Q: The target is a GNAT family N-acetyltransferase from Streptomyces, possibly one domain of it, with this sequence: MTAPLTPAGRARHGGDAVRIRRATARDARRLTRIVRTSGAYAGHWAAMVDGYTVGPAYIEAHQVFVAVGADERVRGFYALVLSPPELDLMFVADEAQGLGIGRLLVGHLAGRAREAGLTAVRIVSHPPSEGFYLGMGARRTGTVPAAPPAVRWDRPELELPVLRPEAPPRRPGEGPSGWSA

The starting design is a 93-residue minibinder: PPPAAEDAEEVVELLREFFSAKDLRFFFRMLRQGSTWSDAYQFLRKRIRRGSDDEERVEEADRLLDAMIANDGLRQALRANADRYEERFADDD

Folding the sequences together gives this model.
């Protein structure tokens, strides 16, 4: 069940109207900042996002969508790579955590994947985020081993089915992080 | 789209102009082991920035990486052949 619509036809999340639009190259700085400052990667995870760049060419090449509030400020985003099918990035800005934006983004992602003819999407999950994706209907398919110095920990490998469900997925939590984005 | 295997060989040879054999071996190992494209590409971006203060060279490498990101067939060919490319760079130290 989606959130109730207002007279303007918009869904409500966390008290603000939130809508999803395709990212453009002009979003690159904001998306990069969301990644680099993510609390989901604080502490021993921080090397993963240090110097990380979401560039205009990446945004234009892939299915990158942003969740925006009424002020048009980006509150979160995902990047879907179609070939091979992979949820490559999923982030919710720290100040927008706990507002159901992650669930909204996964729902939109599943719809985009279906429109592209996909049946499932691979996810290499940030370890604290695994529970969120499992709650959204993903299943664990394996482990991507650590690759020091670039990635110093093993990561869950998941598969998210995107076929139209007979019933809506259960709601696990508000964002990609009960743990992180 | 163009034949991805021929484009992949050309791209791999161009990568040698910007990255050491050690870094390229590691990049292809990441791909073989199932790392995401973003993880593997970001590794190379960080290596070029750390290894060069020549901004024109960094921009040229970034354009090459951007071209790799934008081409689905190329990415698929690079991953499908990652074990061969990893071996190619094992002896170049």
């Amino acid at each position: 069940m989606t959130a109730p619509l207002t007279p303007a036809g918009r869904a409500r999340h966390g008290g603000d109207a939130v809508r999803i639009r395709r990212a453009t190259a002009r979003d690159a700085r904001r998306l990069t900042r969301i990644v680099r400052t993510s609390g989901a990667y604080a502490g021993h995870w921080a090397a993963m996002v240090d110097g990380y760049t979401v560039g205009p060419a990446y945004i234009e090449a892939h299915q990158v969508f942003v969740a925006v509030g009424a002020d048009e400020r980006v509150r979160g985003f995902y990047a879907l790579v179609l070939s091979p099918p992979e949820l490559d990035l999923m982030f919710v800005a720290d100040e927008a955590q706990g507002l159901g934006i992650g669930r909204l983004l996964v729902g939109h992602l599943a719809g985009r994947a279906r429109e592209a003819g996909l049946t499932a999407v691979r996810i290499v999950s940030h370890p604290p985020s695994e529970g969120f994706y499992l709650g959204m209907g993903a299943r664990r398919t394996g482990t991507v081993p650590a690759a020091p110095p670039a990635v110093r920990w093993d990561r869950p490998e998941l598969e998210l089915p995107v076929l139209r469900p007979e019933a809506p997925p259960r709601r696990p939590g508000e964002g990609p992080s009960g743990w992180s984005a | 789209p163009p034949p991805a295997a021929e484009d992949a060989e050309e791209v791999v040879e161009l990568l040698r102009e910007f990255f050491s054999a050690k870094d390229l071996r590691f990049f292809f190992r990441m791909l073989r082991q199932g790392s995401t494209w973003s993880d593997a590409y970001q590794f190379l971006r960080k290596r070029i920035r750390r290894g060069s203060d020549d901004e024109e060279r960094v921009e040229e490498a970034d354009r090459l990486l951007d071209a790799m990101i934008a081409n689905d067939g190329l990415r698929q060919a690079l991953r499908a052949n990652a074990d061969r490319y990893e071996e190619r760079f094992a002896d170049d130290d």

Where do they meet?

A: The binder's second helix lies against the target's Pro145 to Ala150 loop. The following loop and third helix reach target Glu86, Asp88, Arg122, Arg155 and the stretch from Ala47 to Thr53, while later helices meet target Ala57, Tyr58 and Ser83. All structures and affinities here are computer predictions, not measurements.

Q: What does Thr36Ala do, in the loop before the binder's third helix?

A: Affinity is expected to stay about the same. Threonine rests against target Glu86 and Val124, whereas alanine only grazes them. Small contacts shift elsewhere, and the start remains the working design.

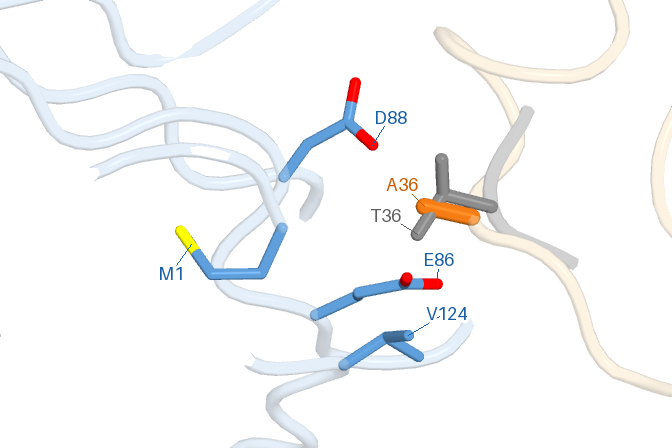
Thr36Ala near target Glu86, Asp88 and Val124, with the old side chain gray, the new one orange and target residues blue. Here and below, any dashes link polar atoms that lie close in one sampled model; the text goes by what most predictions agree on, which may be fewer bonds.

Q: And Ser38Thr, in the third helix?

A: This edit is expected to reduce affinity and is dropped. Serine hydrogen-bonds to target Tyr52 and Asp88; threonine keeps the Asp88 bond but merely leans on Tyr52. The lost bond may be the cost in this setting.

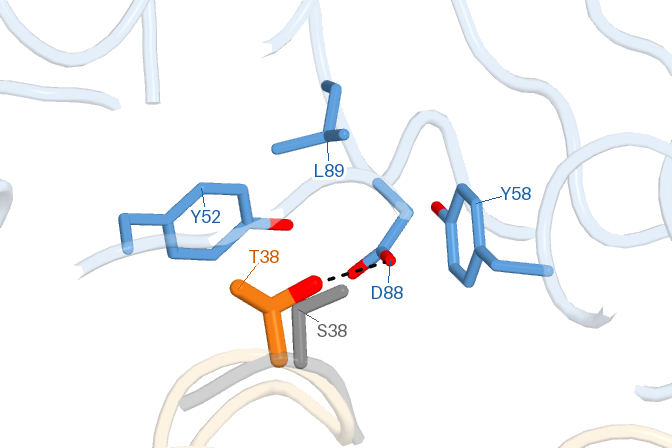
Ser38Thr beside target Tyr52, Tyr58 and Asp88.

Q: What about Ser38Ala+Arg49Glu, both in that helix?

A: A large reduction in affinity is expected. Alanine has no hydroxyl, leaving just a backbone hydrogen bond to target Asp88. Binder position 49 has no lasting target contact either way, but its charge reverses, so neither edit can be singled out.

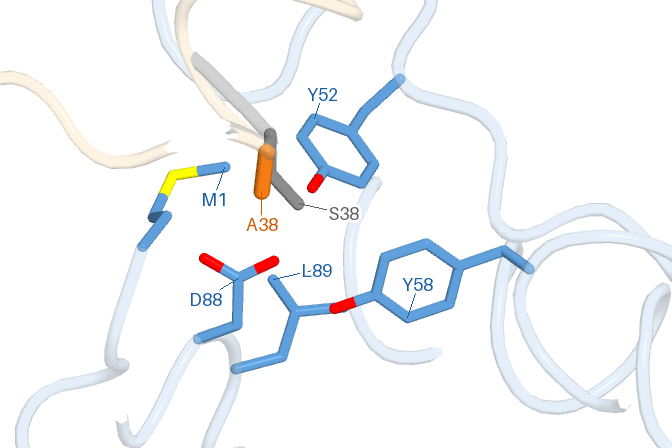
Ser38Ala with target Tyr52, Tyr58 and Asp88.

Q: How does Phe26His+Ile69Gln fare, in the second and fourth helices?

A: Predicted affinity hardly moves, so neither is adopted. Phenylalanine spans target Ala147 to Ala150, while the smaller, more polar histidine keeps only Ala147. Glutamine stays against target Tyr58 and adds a backbone hydrogen bond with His62. A loss and a gain could be cancelling.

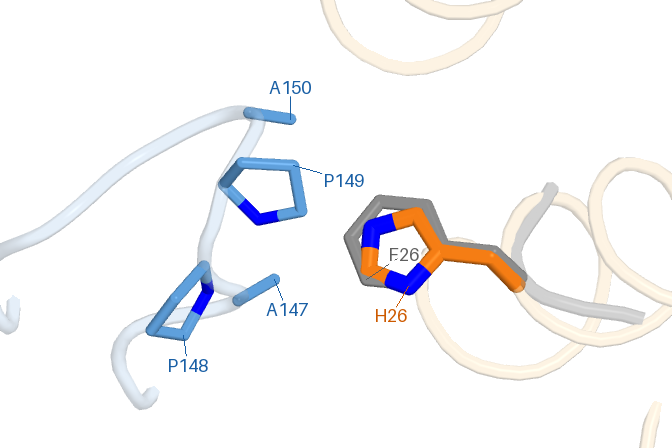
Phe26His by target Ala147, Pro148, Pro149 and Ala150.

Q: What happens with Thr36Leu?

A: No real change in affinity is expected. Leucine retains threonine's contacts with target Glu86 and Val124 and also reaches Asp88. Since alanine is tolerated too, neither size nor a hydroxyl seems decisive here.

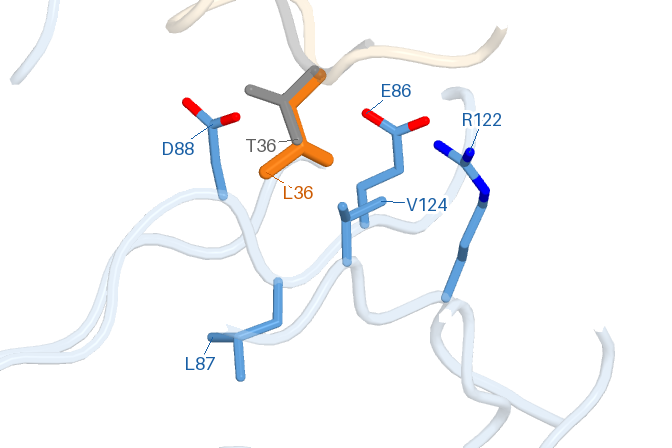
Thr36Leu among target Glu86, Asp88 and Val124.

Q: And Val12Leu, in the first helix?

A: It leaves expected affinity essentially unchanged. Neither side chain makes sustained contact with the target, so the binder keeps its valine.

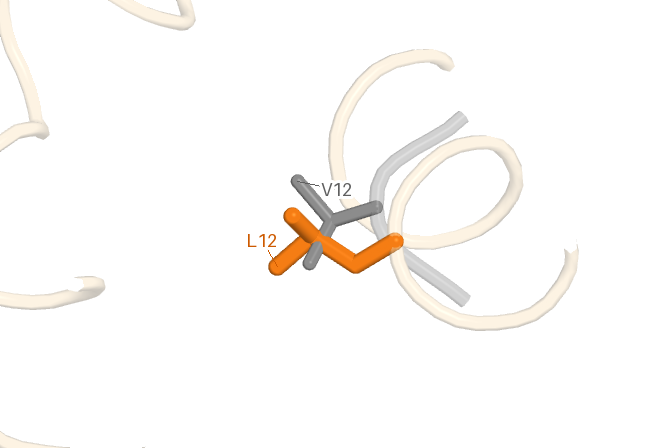
Val12Leu, with no target residue near enough to draw.

Q: What comes of Lys46His+Ala70Leu, in the third and fourth helices?

A: The pair is expected to reduce affinity sharply. The long lysine hydrogen-bonds to the backbone of target Ala47 and Asp50 and lies against Gly51; histidine only brushes Asp50. Leucine presses more closely on target Ala61 than alanine does, and binder Met30 loses target Ala150. The missing lysine bonds are a plausible cause, though leucine's bulk may contribute.

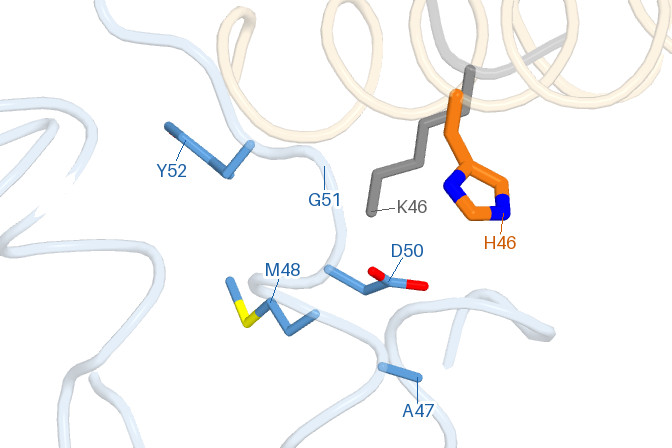
Lys46His near target Ala47, Asp50 and Gly51.

Q: What about Ser35Asn, in the loop before the third helix?

A: It is expected to enhance affinity, and this variant becomes the working design. Serine scarcely reaches target Val144 and Arg155, while asparagine hydrogen-bonds to Arg155. Its amide extends farther and offers an oxygen to the arginine's donors, which likely explains the gain.

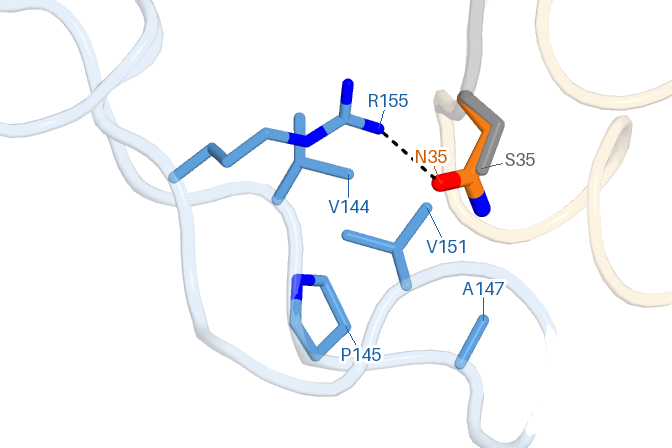
Ser35Asn beside target Val144 and Arg155.

Q: From there, what does Asn35Thr+Asp72Glu do?

A: Affinity is expected to fall, so Asn35 stays. Threonine, short like serine, gives up the hydrogen bond to target Arg155. In the binder's fifth helix, glutamate bonds to target Ser83, which aspartate hardly reaches. The Arg155 loss probably dominates, although the edits are not separated.

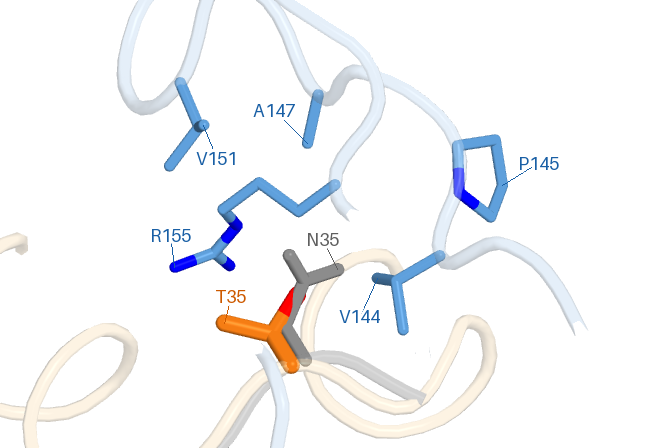
Asn35Thr beside target Val144 and Arg155.

Q: And Ile69Gln by itself?

A: The prediction is for similar affinity. Glutamine preserves the contact with target Tyr58 and hydrogen-bonds to His62, with no evident benefit. That hints that Phe26His, its earlier partner, is also roughly neutral.

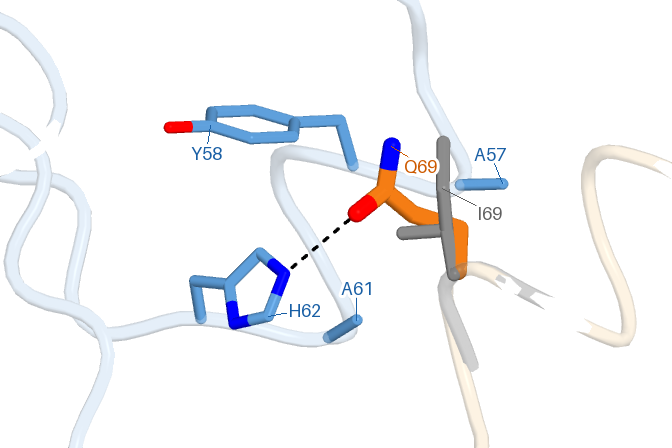
Ile69Gln with target Tyr58 and His62.

Q: How about Ser38Glu+Gln76Glu, in the third and fifth helices?

A: Together they are expected to reduce affinity. Glu38 gains a hydrogen bond to target His62, but loses serine's bond to Asp88 and brings negative charge close to Glu86 and Asp88, where repulsion is likely. Glu76 also loses glutamine's bond to target Ser83, and binder Ile69 leaves Tyr58.

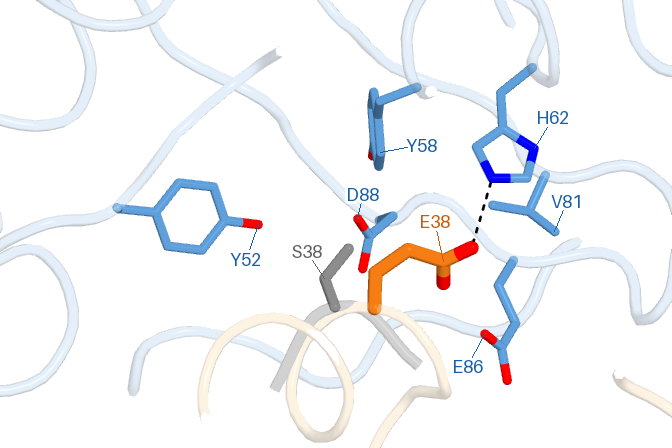
Ser38Glu among target Tyr58, His62, Glu86 and Asp88.

Q: What does Ser38Thr+Gln76Tyr give?

A: Expected affinity is about level with the working design, which stands. Threonine keeps the hydrogen bond to target Asp88 and adds contact with Tyr52, while tyrosine forfeits glutamine's bond to Ser83. In this working design Ser38 already lacks its Tyr52 bond, so threonine may have less to lose.

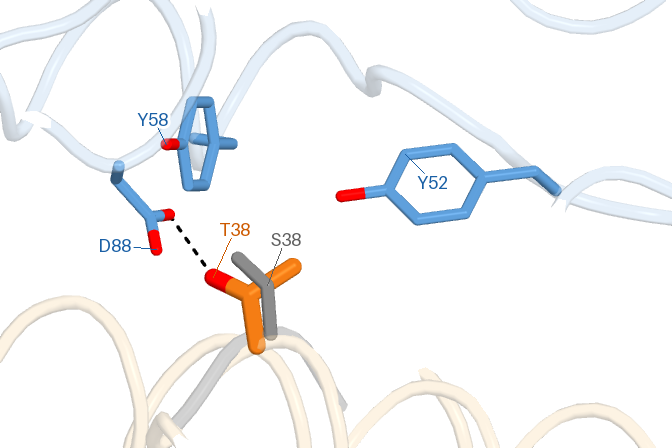
Ser38Thr near target Tyr52, Tyr58 and Asp88.

Q: And Ser38Glu+Arg75Gly?

A: This variant is expected to reduce affinity greatly. It cannot be placed reliably on the target, so its contacts are unknown. Glutamate may again be repelled by target Asp88. Binder Arg75 only skims target His62, Val81 and Ser83, but glycine could loosen the fifth helix.

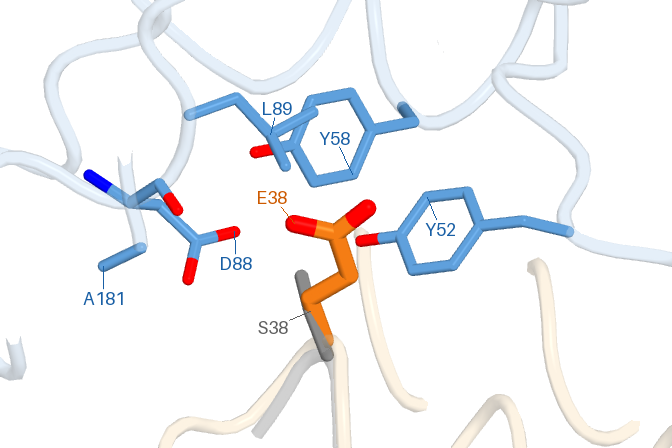
Ser38Glu, with the variant laid onto the earlier design's pose, near target Tyr52, Tyr58 and Asp88.

Q: What about Gly34Ala+Gln42Met, in the loop and third helix?

A: Here affinity is expected to drop steeply. Alanine preserves the backbone hydrogen bond to target Arg122. Methionine lies against target Gly51 and Tyr52 but cannot replace glutamine's bond to the Thr53 backbone. That loss could be responsible, as could strain from replacing a flexible loop glycine.

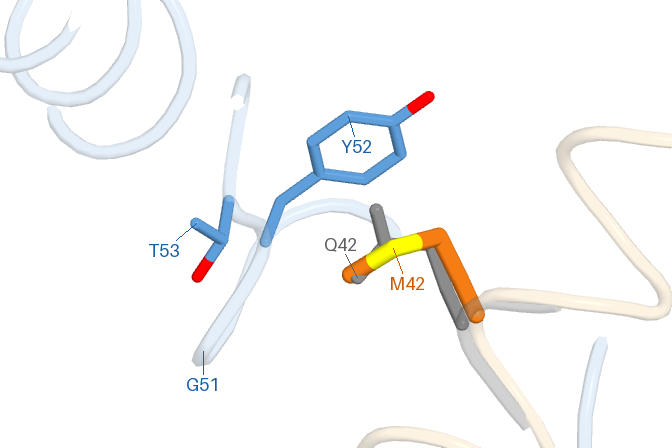
Gln42Met by target Gly51, Tyr52 and Thr53.

Q: How does Ser38Thr+Arg45Leu do, both in the third helix?

A: Enhanced affinity is expected, and both edits join the working design. Threonine holds the hydrogen bond to target Asp88 and nestles against Tyr58. Leucine, like arginine, contacts target Thr53. Nearby, binder Arg49 gains a hydrogen bond to Thr53 and binder Arg50 one to the Asp50 backbone, while binder Lys46 releases Ala47. The helix may be seating differently. Threonine's mixed showing suggests that leucine matters, but Arg45Leu is never seen alone.

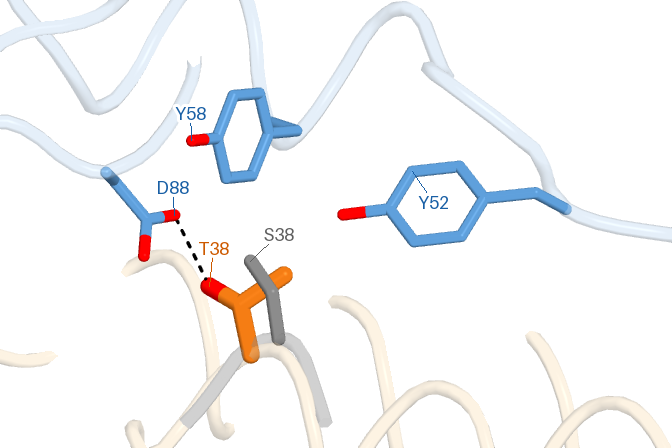
Ser38Thr with target Tyr52, Tyr58 and Asp88.

Q: And Met30Gln, in the second helix?

A: The edit is expected to reduce affinity and is not kept. Methionine touches target Ala147 and Ala150, glutamine only Ala147, and binder Phe26 slips off Pro149 and Ala150. A polar amide probably suits this nonpolar loop less well.

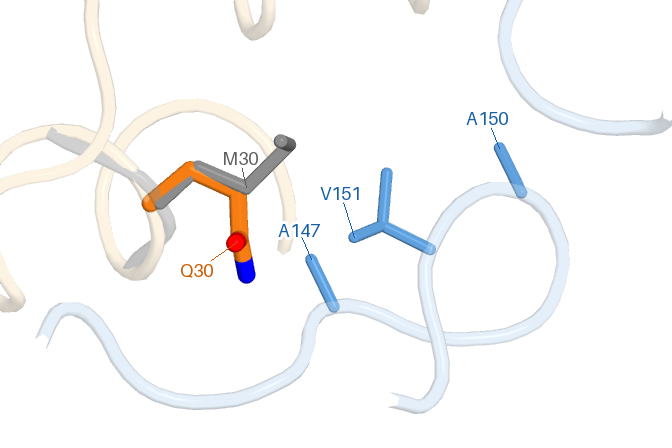
Met30Gln near target Ala147, Ala150 and Val151.

Q: Which design is best overall?

A: It is the one carrying Ser35Asn+Ser38Thr+Arg45Leu, with a confidently modelled interface and far higher expected affinity than the start. Its sequence is: PPPAAEDAEEVVELLREFFSAKDLRFFFRMLRQGNTWTDAYQFLLKRIRRGSDDEERVEEADRLLDAMIANDGLRQALRANADRYEERFADDD

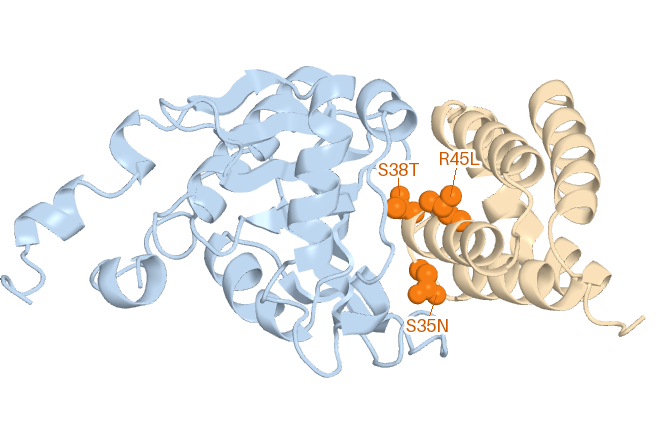
The whole final complex, with the target pale blue, the binder pale orange and the side chains that differ from the start as orange spheres.

Q: What does this target want from a binder?

A: The predictions favor a hydrogen-bond acceptor long enough to reach target Arg155, supplied by binder Asn35 alongside the salt bridge from Asp39. They favor a small hydroxyl side chain at binder position 38 for target Asp88, with threonine coming out ahead only alongside Leu45. Nonpolar Met30 suits the target's alanine- and proline-rich loop, which Phe26 also covers.

Long hydrogen-bond donors, binder Gln42 and Lys46, appear to suit the exposed target backbone from Ala47 to Thr53, and binder Arg50 adds a salt bridge to target Asp50. Gln42, Lys46 and loop Gly34 seem worth keeping, though the evidence comes from paired edits. Binder positions 12, 36 and 69 tolerate the replacements tried.

The predictions argue against negative charge near target Glu86 and Asp88, against shortening binder Asn35, and against glutamine at binder position 30.